The nanobody covers a patch of β-strands and neighbouring loops on its target, a TNase-like domain-containing protein from Gammaproteobacteria. This surface offers backbone groups for hydrogen bonding, several threonines, and both aliphatic and aromatic side chains.

Target sequence: MLDGDTIEVLQDKKPVRIRLANIDAPEKKQAFGRWSTNQLKGLVAALPVTVTYTQTDRYGRIIGRVFTANGTEANRFMVQSGAAWVYDKYNSDNSLPALQRAAQEQKRGLWADSQPVPPWEWRHSK

Starting nanobody (VHH) sequence: EVQLVESGGGLVQPGGSLRLSCAASGRTSSLAIMAWFRQAPGQEREFVAGINLLGGSTLYADSVRGRFTNSRDNSKNTLYLQMNSLRAEDTAVYYCAAARAGKIVPLGRPEFYDYWGQGTLVTVSS

Predicted complex (target, then binder):
Amino acid sequence: MLDGDTIEVLQDKKPVRIRLANIDAPEKKQAFGRWSTNQLKGLVAALPVTVTYTQTDRYGRIIGRVFTANGTEANRFMVQSGAAWVYDKYNSDNSLPALQRAAQEQKRGLWADSQPVPPWEWRHSK
Amino acid sequence: EVQLVESGGGLVQPGGSLRLSCAASGRTSSLAIMAWFRQAPGQEREFVAGINLLGGSTLYADSVRGRFTNSRDNSKNTLYLQMNSLRAEDTAVYYCAAARAGKIVPLGRPEFYDYWGQGTLVTVSS
Repeated sequence: MLDGDTIEVLQDKKPVRIRLANIDAPEKKQAFGRWSTNQLKGLVAALPVTVTYTQTDRYGRIIGRVFTANGTEANRFMVQSGAAWVYDKYNSDNSLPALQRAAQEQKRGLWADSQPVPPWEWRHSK
Repeated sequence: EVQLVESGGGLVQPGGSLRLSCAASGRTSSLAIMAWFRQAPGQEREFVAGINLLGGSTLYADSVRGRFTNSRDNSKNTLYLQMNSLRAEDTAVYYCAAARAGKIVPLGRPEFYDYWGQGTLVTVSS
């Protein structure tokens, strides 16, 4: 586990880094960063996951959608629970904005903060 | 073992519609992904649409987005492809494919799918 939007899985005994598509989680040292990481870790830690992708980034990381054996998509779970932001500029999942809005209305996770800072803005202030 | 059988292909005029079916039988509980590919003469197989059987999420190739719809009948292990606003460039043999759970699947790469149907021909011509 690297943070709330990146996991490492084994493929043929080699570690492969998966960046969760469509979302951006709080950075490790940002408010809710550790909490967000723990949410993802709790979801994916115990069982094999299925990963689908069409893209890699310029560093060769898989940009993918991650599914647990019981059918939970980690990308959607992170948004629905208030553990990550929808990455609107590149989002390919039309259902995510509504899930984010519901999380905001119910003050879930990071949305309990009265002034939440998007991770991309937080990264620029460092 | 899983068997996939496509049906519903045929001849249609431009602007018309067709609905393809893919019936899956055998050990279908091991599957995580079902997808449609197509192959026109002289071209490589091209990803058209996919569905994650674990969570129901769908993905479409840009060339068919807004015109084609993937769906499934959970009770019958059948994948459907509704094709609307058909164009001459949609002419191809359409293949149903499936991938097992617990692995990383590059959706557009046919070699990562474990099971294939025989194909059904769709011809769009006046």

Residues are numbered sequentially along each chain, not by an antibody scheme. Every structure and binding effect here is computed rather than measured. Each candidate is made from, and compared with, the best design so far, called the parent.

## Candidate 1: N52S+P106I

Is N52S+P106I an upgrade over the parent for binding?

Result: No, it is a predicted downgrade. In the parent, binder Asn52 in CDR2 rests against target Phe67, and binder Pro106 in CDR3 against target Tyr53. The candidate cannot be placed reliably on the target, and neither mutation can be blamed separately. The starting design remains the parent.

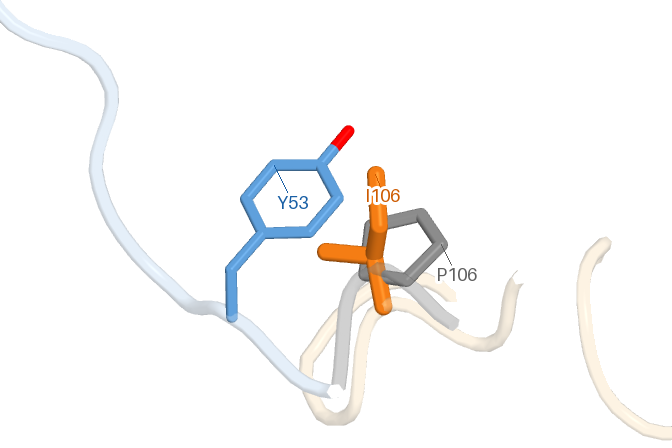
P106I is laid onto the parent's pose beside target Tyr53, with the old side chain gray, the new one orange and the target's residues blue. Each close-up shows one of several predicted models, with close polar atoms joined by dashes; the description keeps to bonds found in a majority of the models.

## Candidate 2: I104Y

Where does I104Y belong: stronger binder, weaker binder, or no change?

Result: A far weaker binder, by prediction. Binder Ile104 nestles among target Val9, Gln11, Val16, Val51, Tyr53 and Ile62, a mostly hydrophobic pocket. No dependable pose emerges with tyrosine, whose rigid ring and polar hydroxyl may suit that space poorly. Isoleucine stays.

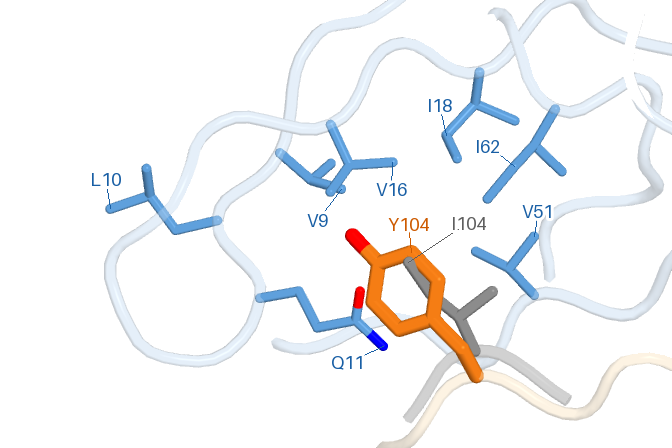
I104Y is shown among target Val9, Gln11, Val16, Val51 and Ile62.

## Candidate 3: N52L+G55L

What would N52L+G55L do to target engagement?

Result: Weaker engagement is predicted. Binder Asn52 contacts target Phe67 in the parent, while binder Gly55 only grazes target Gly71. Two leucines add hydrophobic bulk to CDR2 and could disturb its shape, but their placement is too uncertain to tell. Both are dropped.

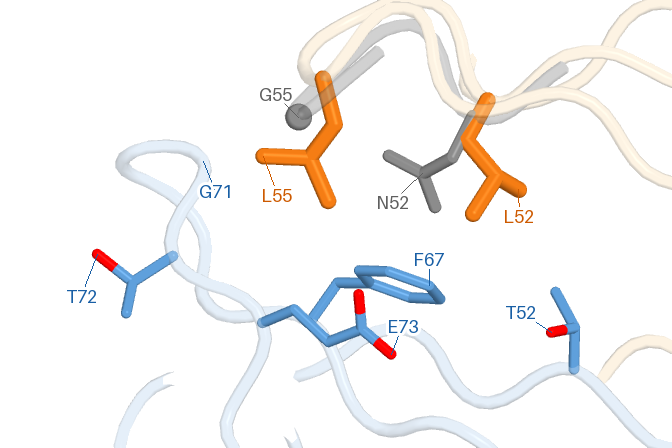
N52L+G55L is shown near target Thr52, Phe67, Gly71 and Glu73.

## Candidate 4: L107F

Would L107F outcompete the parent for the target?

Result: No, it is expected to lose. Binder Leu107 lies against target Thr52 and Thr54, and its backbone hydrogen-bonds to that of target Tyr53. A broad aromatic ring may fit less well between the threonines, though there is no trustworthy pose to confirm this. Leucine stays.

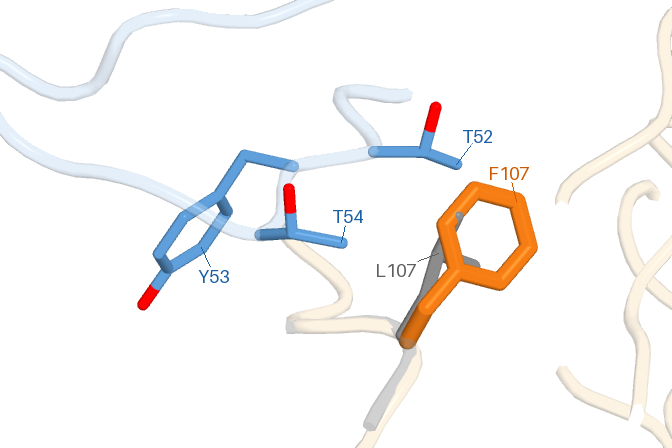
L107F is shown beside target Thr52, Tyr53 and Thr54.

## Candidate 5: G108L

Does G108L improve, impair or maintain binding?

Result: It improves predicted binding. Binder Gly108 has no lasting contact with the target, whereas leucine reaches target Thr54. The gain plausibly comes from covering the nonpolar part of that threonine, extending the surface that CDR3 buries. This candidate becomes the parent.

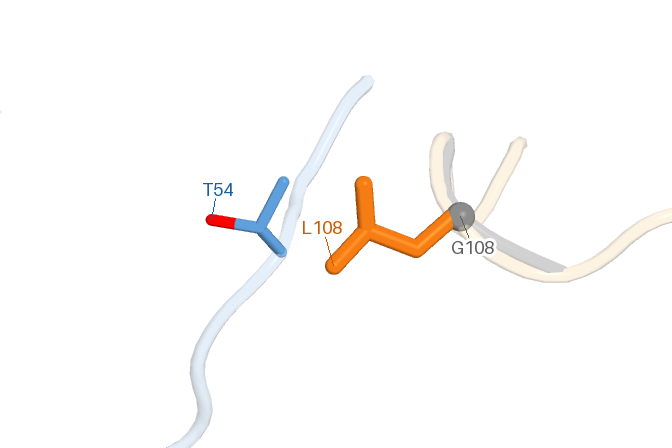
G108L is shown next to target Thr54.

## Candidate 6: G102L+V105P

Which tag fits G102L+V105P: better, worse or tie?

Result: Far worse, as computed. In the parent, the backbone of binder Gly102 hydrogen-bonds to target Thr50, and that of binder Val105 pairs with the backbones of target Val51 and Tyr53. Proline lacks the amide hydrogen that such pairing needs, making V105P a reasonable suspect. However, the pose is unresolved and G102L may contribute too. Neither is kept.

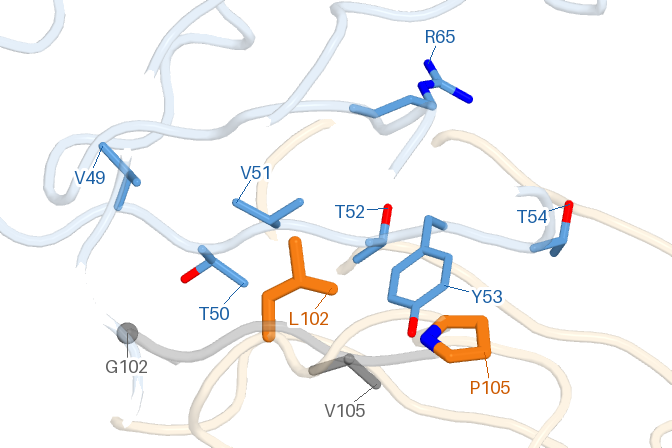
G102L+V105P is laid onto the parent's pose along target Thr50, Val51, Thr52 and Tyr53.

## Candidate 7: G102P

Is G102P a binding upgrade over the parent?

Result: No, it is modelled as a downgrade. Proline meets target Pro48, but the backbone hydrogen bond from binder Gly102 to target Thr50 disappears. Binder Leu54 also loses contact with target Phe67. The new packing apparently fails to repay those losses, and the parent stands.

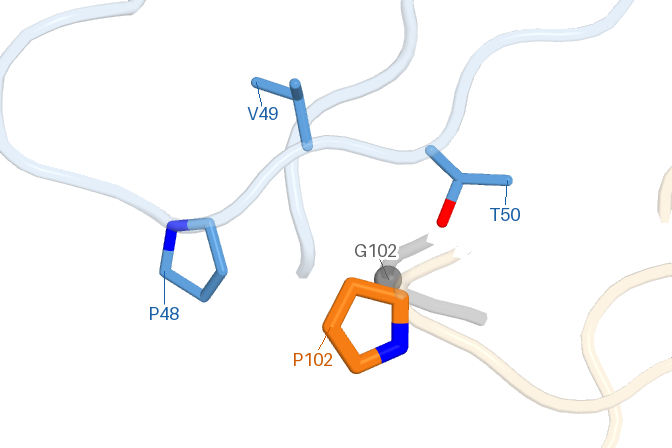
G102P is shown beside target Pro48, Val49 and Thr50.

## Candidate 8: G55E

Does G55E make a stronger binder, a weaker binder, or no change?

Result: A stronger binder is predicted. Binder Gly55 makes no consistent contact in this parent, while glutamate lies against target Phe67 and Gly71. That added packing may outweigh two apparent costs: the like charge of target Glu73 is close by, and binder Leu54 loses touch with target Phe67. G55E joins G108L in the parent.

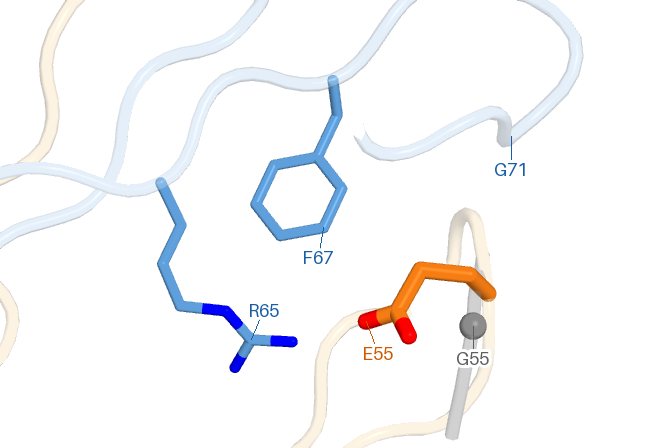
G55E is shown with target Arg65, Phe67 and Gly71.

## Candidate 9: E55D+P106N

How would E55D+P106N affect target engagement?

Result: Little change is expected. The shorter binder Asp55 keeps its contact with target Phe67, gives up Gly71 and forms a salt bridge with target Arg65, still near Glu73. Binder Asn106 leans on target Tyr53 as proline does, and binder Leu54 gains contact with target Thr50 and Phe67. These shifts bring no clear net benefit, so the parent is retained.

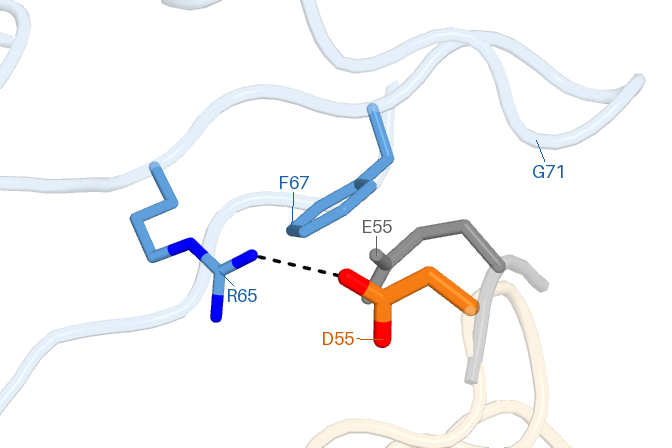
E55D is shown with target Arg65, Phe67 and Gly71.

## Candidate 10: I104E

Would I104E beat the parent in a contest for the target?

Result: No, it is predicted to lose. Of the target pocket surrounding binder Ile104, glutamate contacts only Val51 and Ile62. Binder Leu107 also slips away from target Thr54. Burying a charge here is probably costly, and together with I104Y this suggests that the pocket prefers a compact, nonpolar side chain. The mutation is discarded.

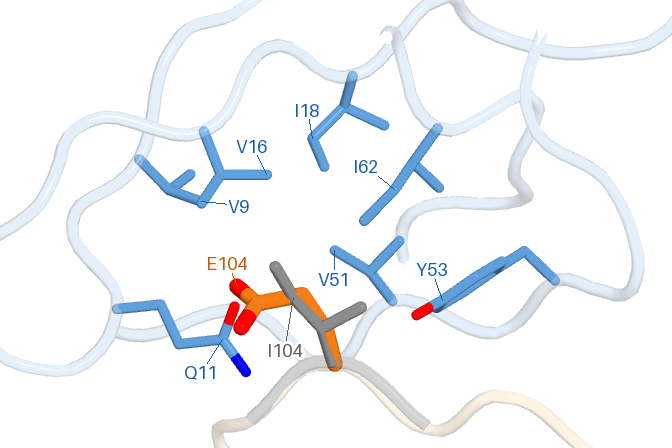
I104E is shown among target Val9, Gln11, Val16, Val51, Tyr53 and Ile62.

## Candidate 11: A101E

Is A101E likely to improve, impair or maintain binding?

Result: It roughly maintains computed binding. Binder Ala101 in CDR3 only brushes target Thr50, and glutamate only brushes target Thr50 and Ala69. The position seems peripheral enough to tolerate a charge without profiting from it. The parent keeps alanine.

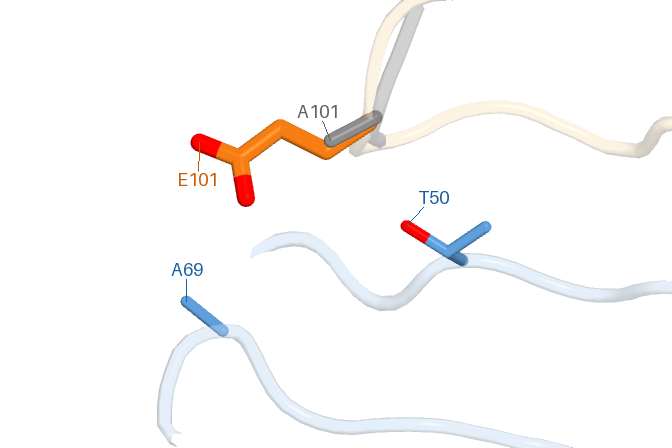
A101E is shown near target Thr50 and Ala69.

## Candidate 12: L107I

Is L107I better, worse or a tie?

Result: Worse, by prediction. Isoleucine preserves the contacts with target Thr52 and Thr54 and the backbone bond to target Tyr53, and adds packing against that tyrosine. Binder Leu54 also gains contact with target Thr50 and Phe67. The contacts do not explain the decline, though branching nearer the backbone might strain the fit. Leucine is retained.

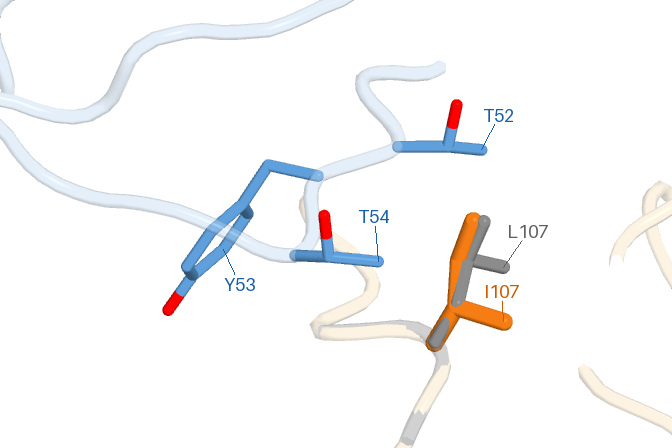
L107I is shown beside target Thr52, Tyr53 and Thr54.

## Candidate 13: L107Y

Does L107Y upgrade the parent's binding?

Result: No, it is a computed downgrade. Like leucine, tyrosine sits against target Thr52 and Thr54 and bonds to the backbone of target Tyr53, so the contacts offer no explanation. With phenylalanine and isoleucine also falling short, leucine's particular shape seems to matter. The parent is unchanged.

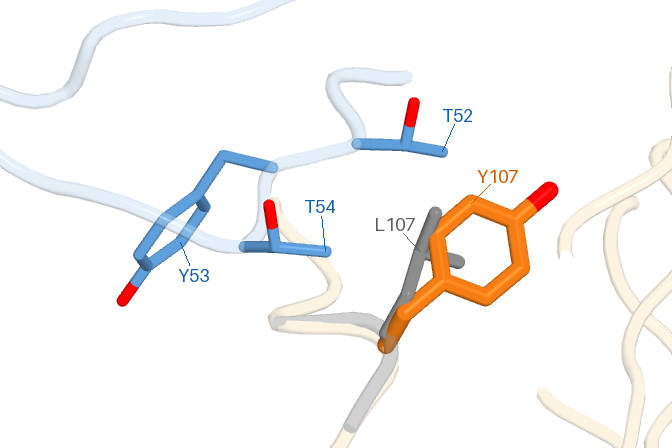
L107Y is shown beside target Thr52, Tyr53 and Thr54.

## Candidate 14: G102R+P106N

Which bin takes G102R+P106N: stronger binder, weaker binder, or no change?

Result: Stronger binder, as modelled. Binder Arg102 reaches target Pro48 while keeping the backbone hydrogen bond to target Thr50 that G102P forfeits. Binder Asn106 still contacts target Tyr53, and binder Leu54 gains contact with target Thr50. Arginine's long side chain may help through packing, but neither mutation is tested alone, so the credit belongs to the pair. Both enter the parent.

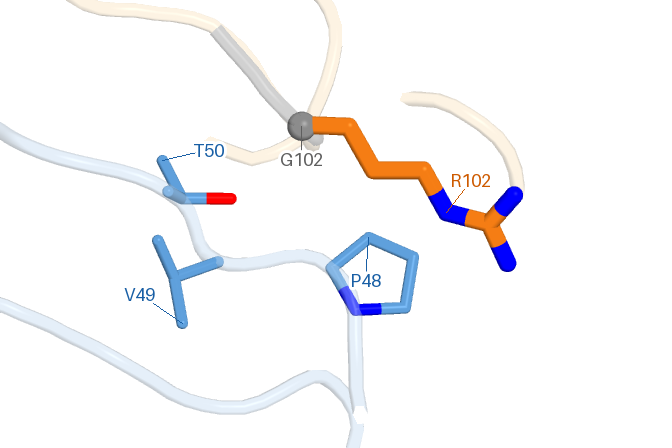
G102R is shown beside target Pro48, Val49 and Thr50.

## Candidate 15: E55N+F112V

What is the consequence of E55N+F112V for target engagement?

Result: Much weaker engagement is predicted. In this parent, binder Glu55 forms a salt bridge with target Arg65. Neutral asparagine loses it, although it contacts target Phe67 and Gly71 and hydrogen-bonds to the latter's backbone. Binder Phe112 skims target Tyr53, while valine makes no stable contact.

Other binder residues shift too: Ile33 leaves target Thr52, Leu54 trades target Thr50 for Gly71, Ser57 swaps its hydrogen bond to target Arg65 for contact with Phe67, and the Thr58 backbone bonds to target Arg65. Either the lost charge pair or altered support for CDR3 could be responsible. Neither mutation is kept.

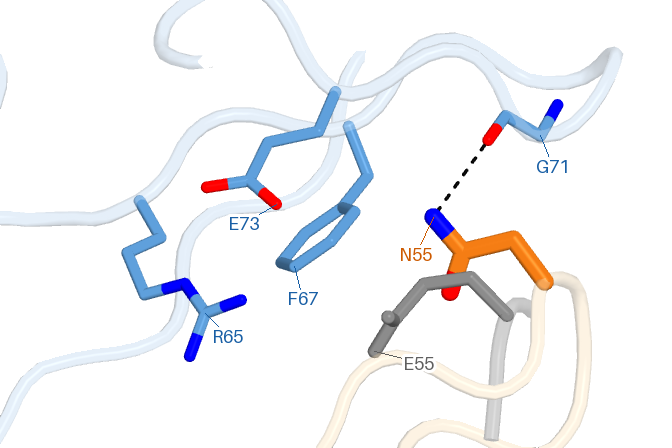
E55N is shown with target Arg65, Phe67, Gly71 and Glu73.

## Candidate 16: N52L

Would N52L outcompete the parent for the target?

Result: No, it is expected to lose by a wide margin. Binder Asn52 rests against target Phe67, and with leucine no reliable pose is found. Leucine might seem a natural partner for an aromatic ring, yet here the mutation is harmful by itself. Asparagine's shape and polar amide may help organize CDR2, which would also fit the decline with N52S+P106I. Asparagine stays.

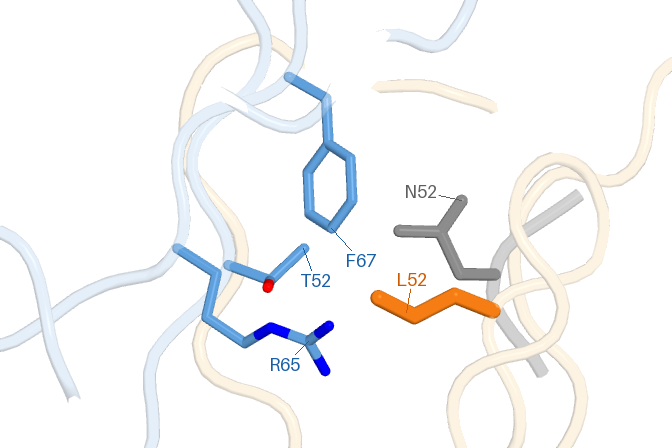
N52L is shown near target Thr52, Arg65 and Phe67.

## The resulting nanobody

The best design overall carries G55E+G102R+P106N+G108L. It is predicted to bind far better than the starting design, and its interface is modelled with confidence.

Final sequence: EVQLVESGGGLVQPGGSLRLSCAASGRTSSLAIMAWFRQAPGQEREFVAGINLLEGSTLYADSVRGRFTNSRDNSKNTLYLQMNSLRAEDTAVYYCAAARARKIVNLLRPEFYDYWGQGTLVTVSS

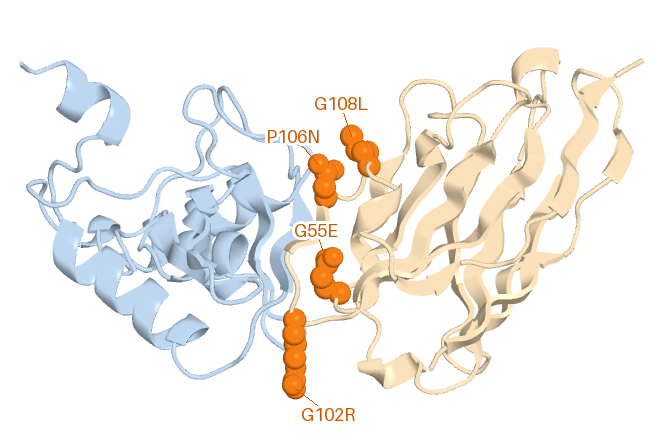
The whole final complex shows the target in pale blue and the binder in pale orange, with side chains that differ from the start as orange spheres.

## What does this target want from a binder?

The predictions favor a CDR3 that pairs like a β-strand with target Val51 and Tyr53, through the backbones of binder Lys103, Val105 and Leu107. Aliphatic binder side chains support this pairing: Ile104 in the hydrophobic pocket, Leu107 across target Thr52 and Thr54, and Leu108 on target Thr54. Binder Arg102 and Asn106 are favored together, contacting target Pro48 and Tyr53 while preserving the backbone bond to target Thr50.

In CDR2, the predictions favor binder Asn52 against target Phe67 and an acidic residue at position 55 within reach of target Arg65. Binder Ile33, Leu54 and Ser57 complete the interface at target Thr52, Thr50 and Arg65, respectively.

They disfavor tyrosine or glutamate at binder position 104, aromatic or β-branched replacements at 107, leucine at 52, the E55N+F112V pair, and proline where the binder's backbone hydrogen-bonds to the target.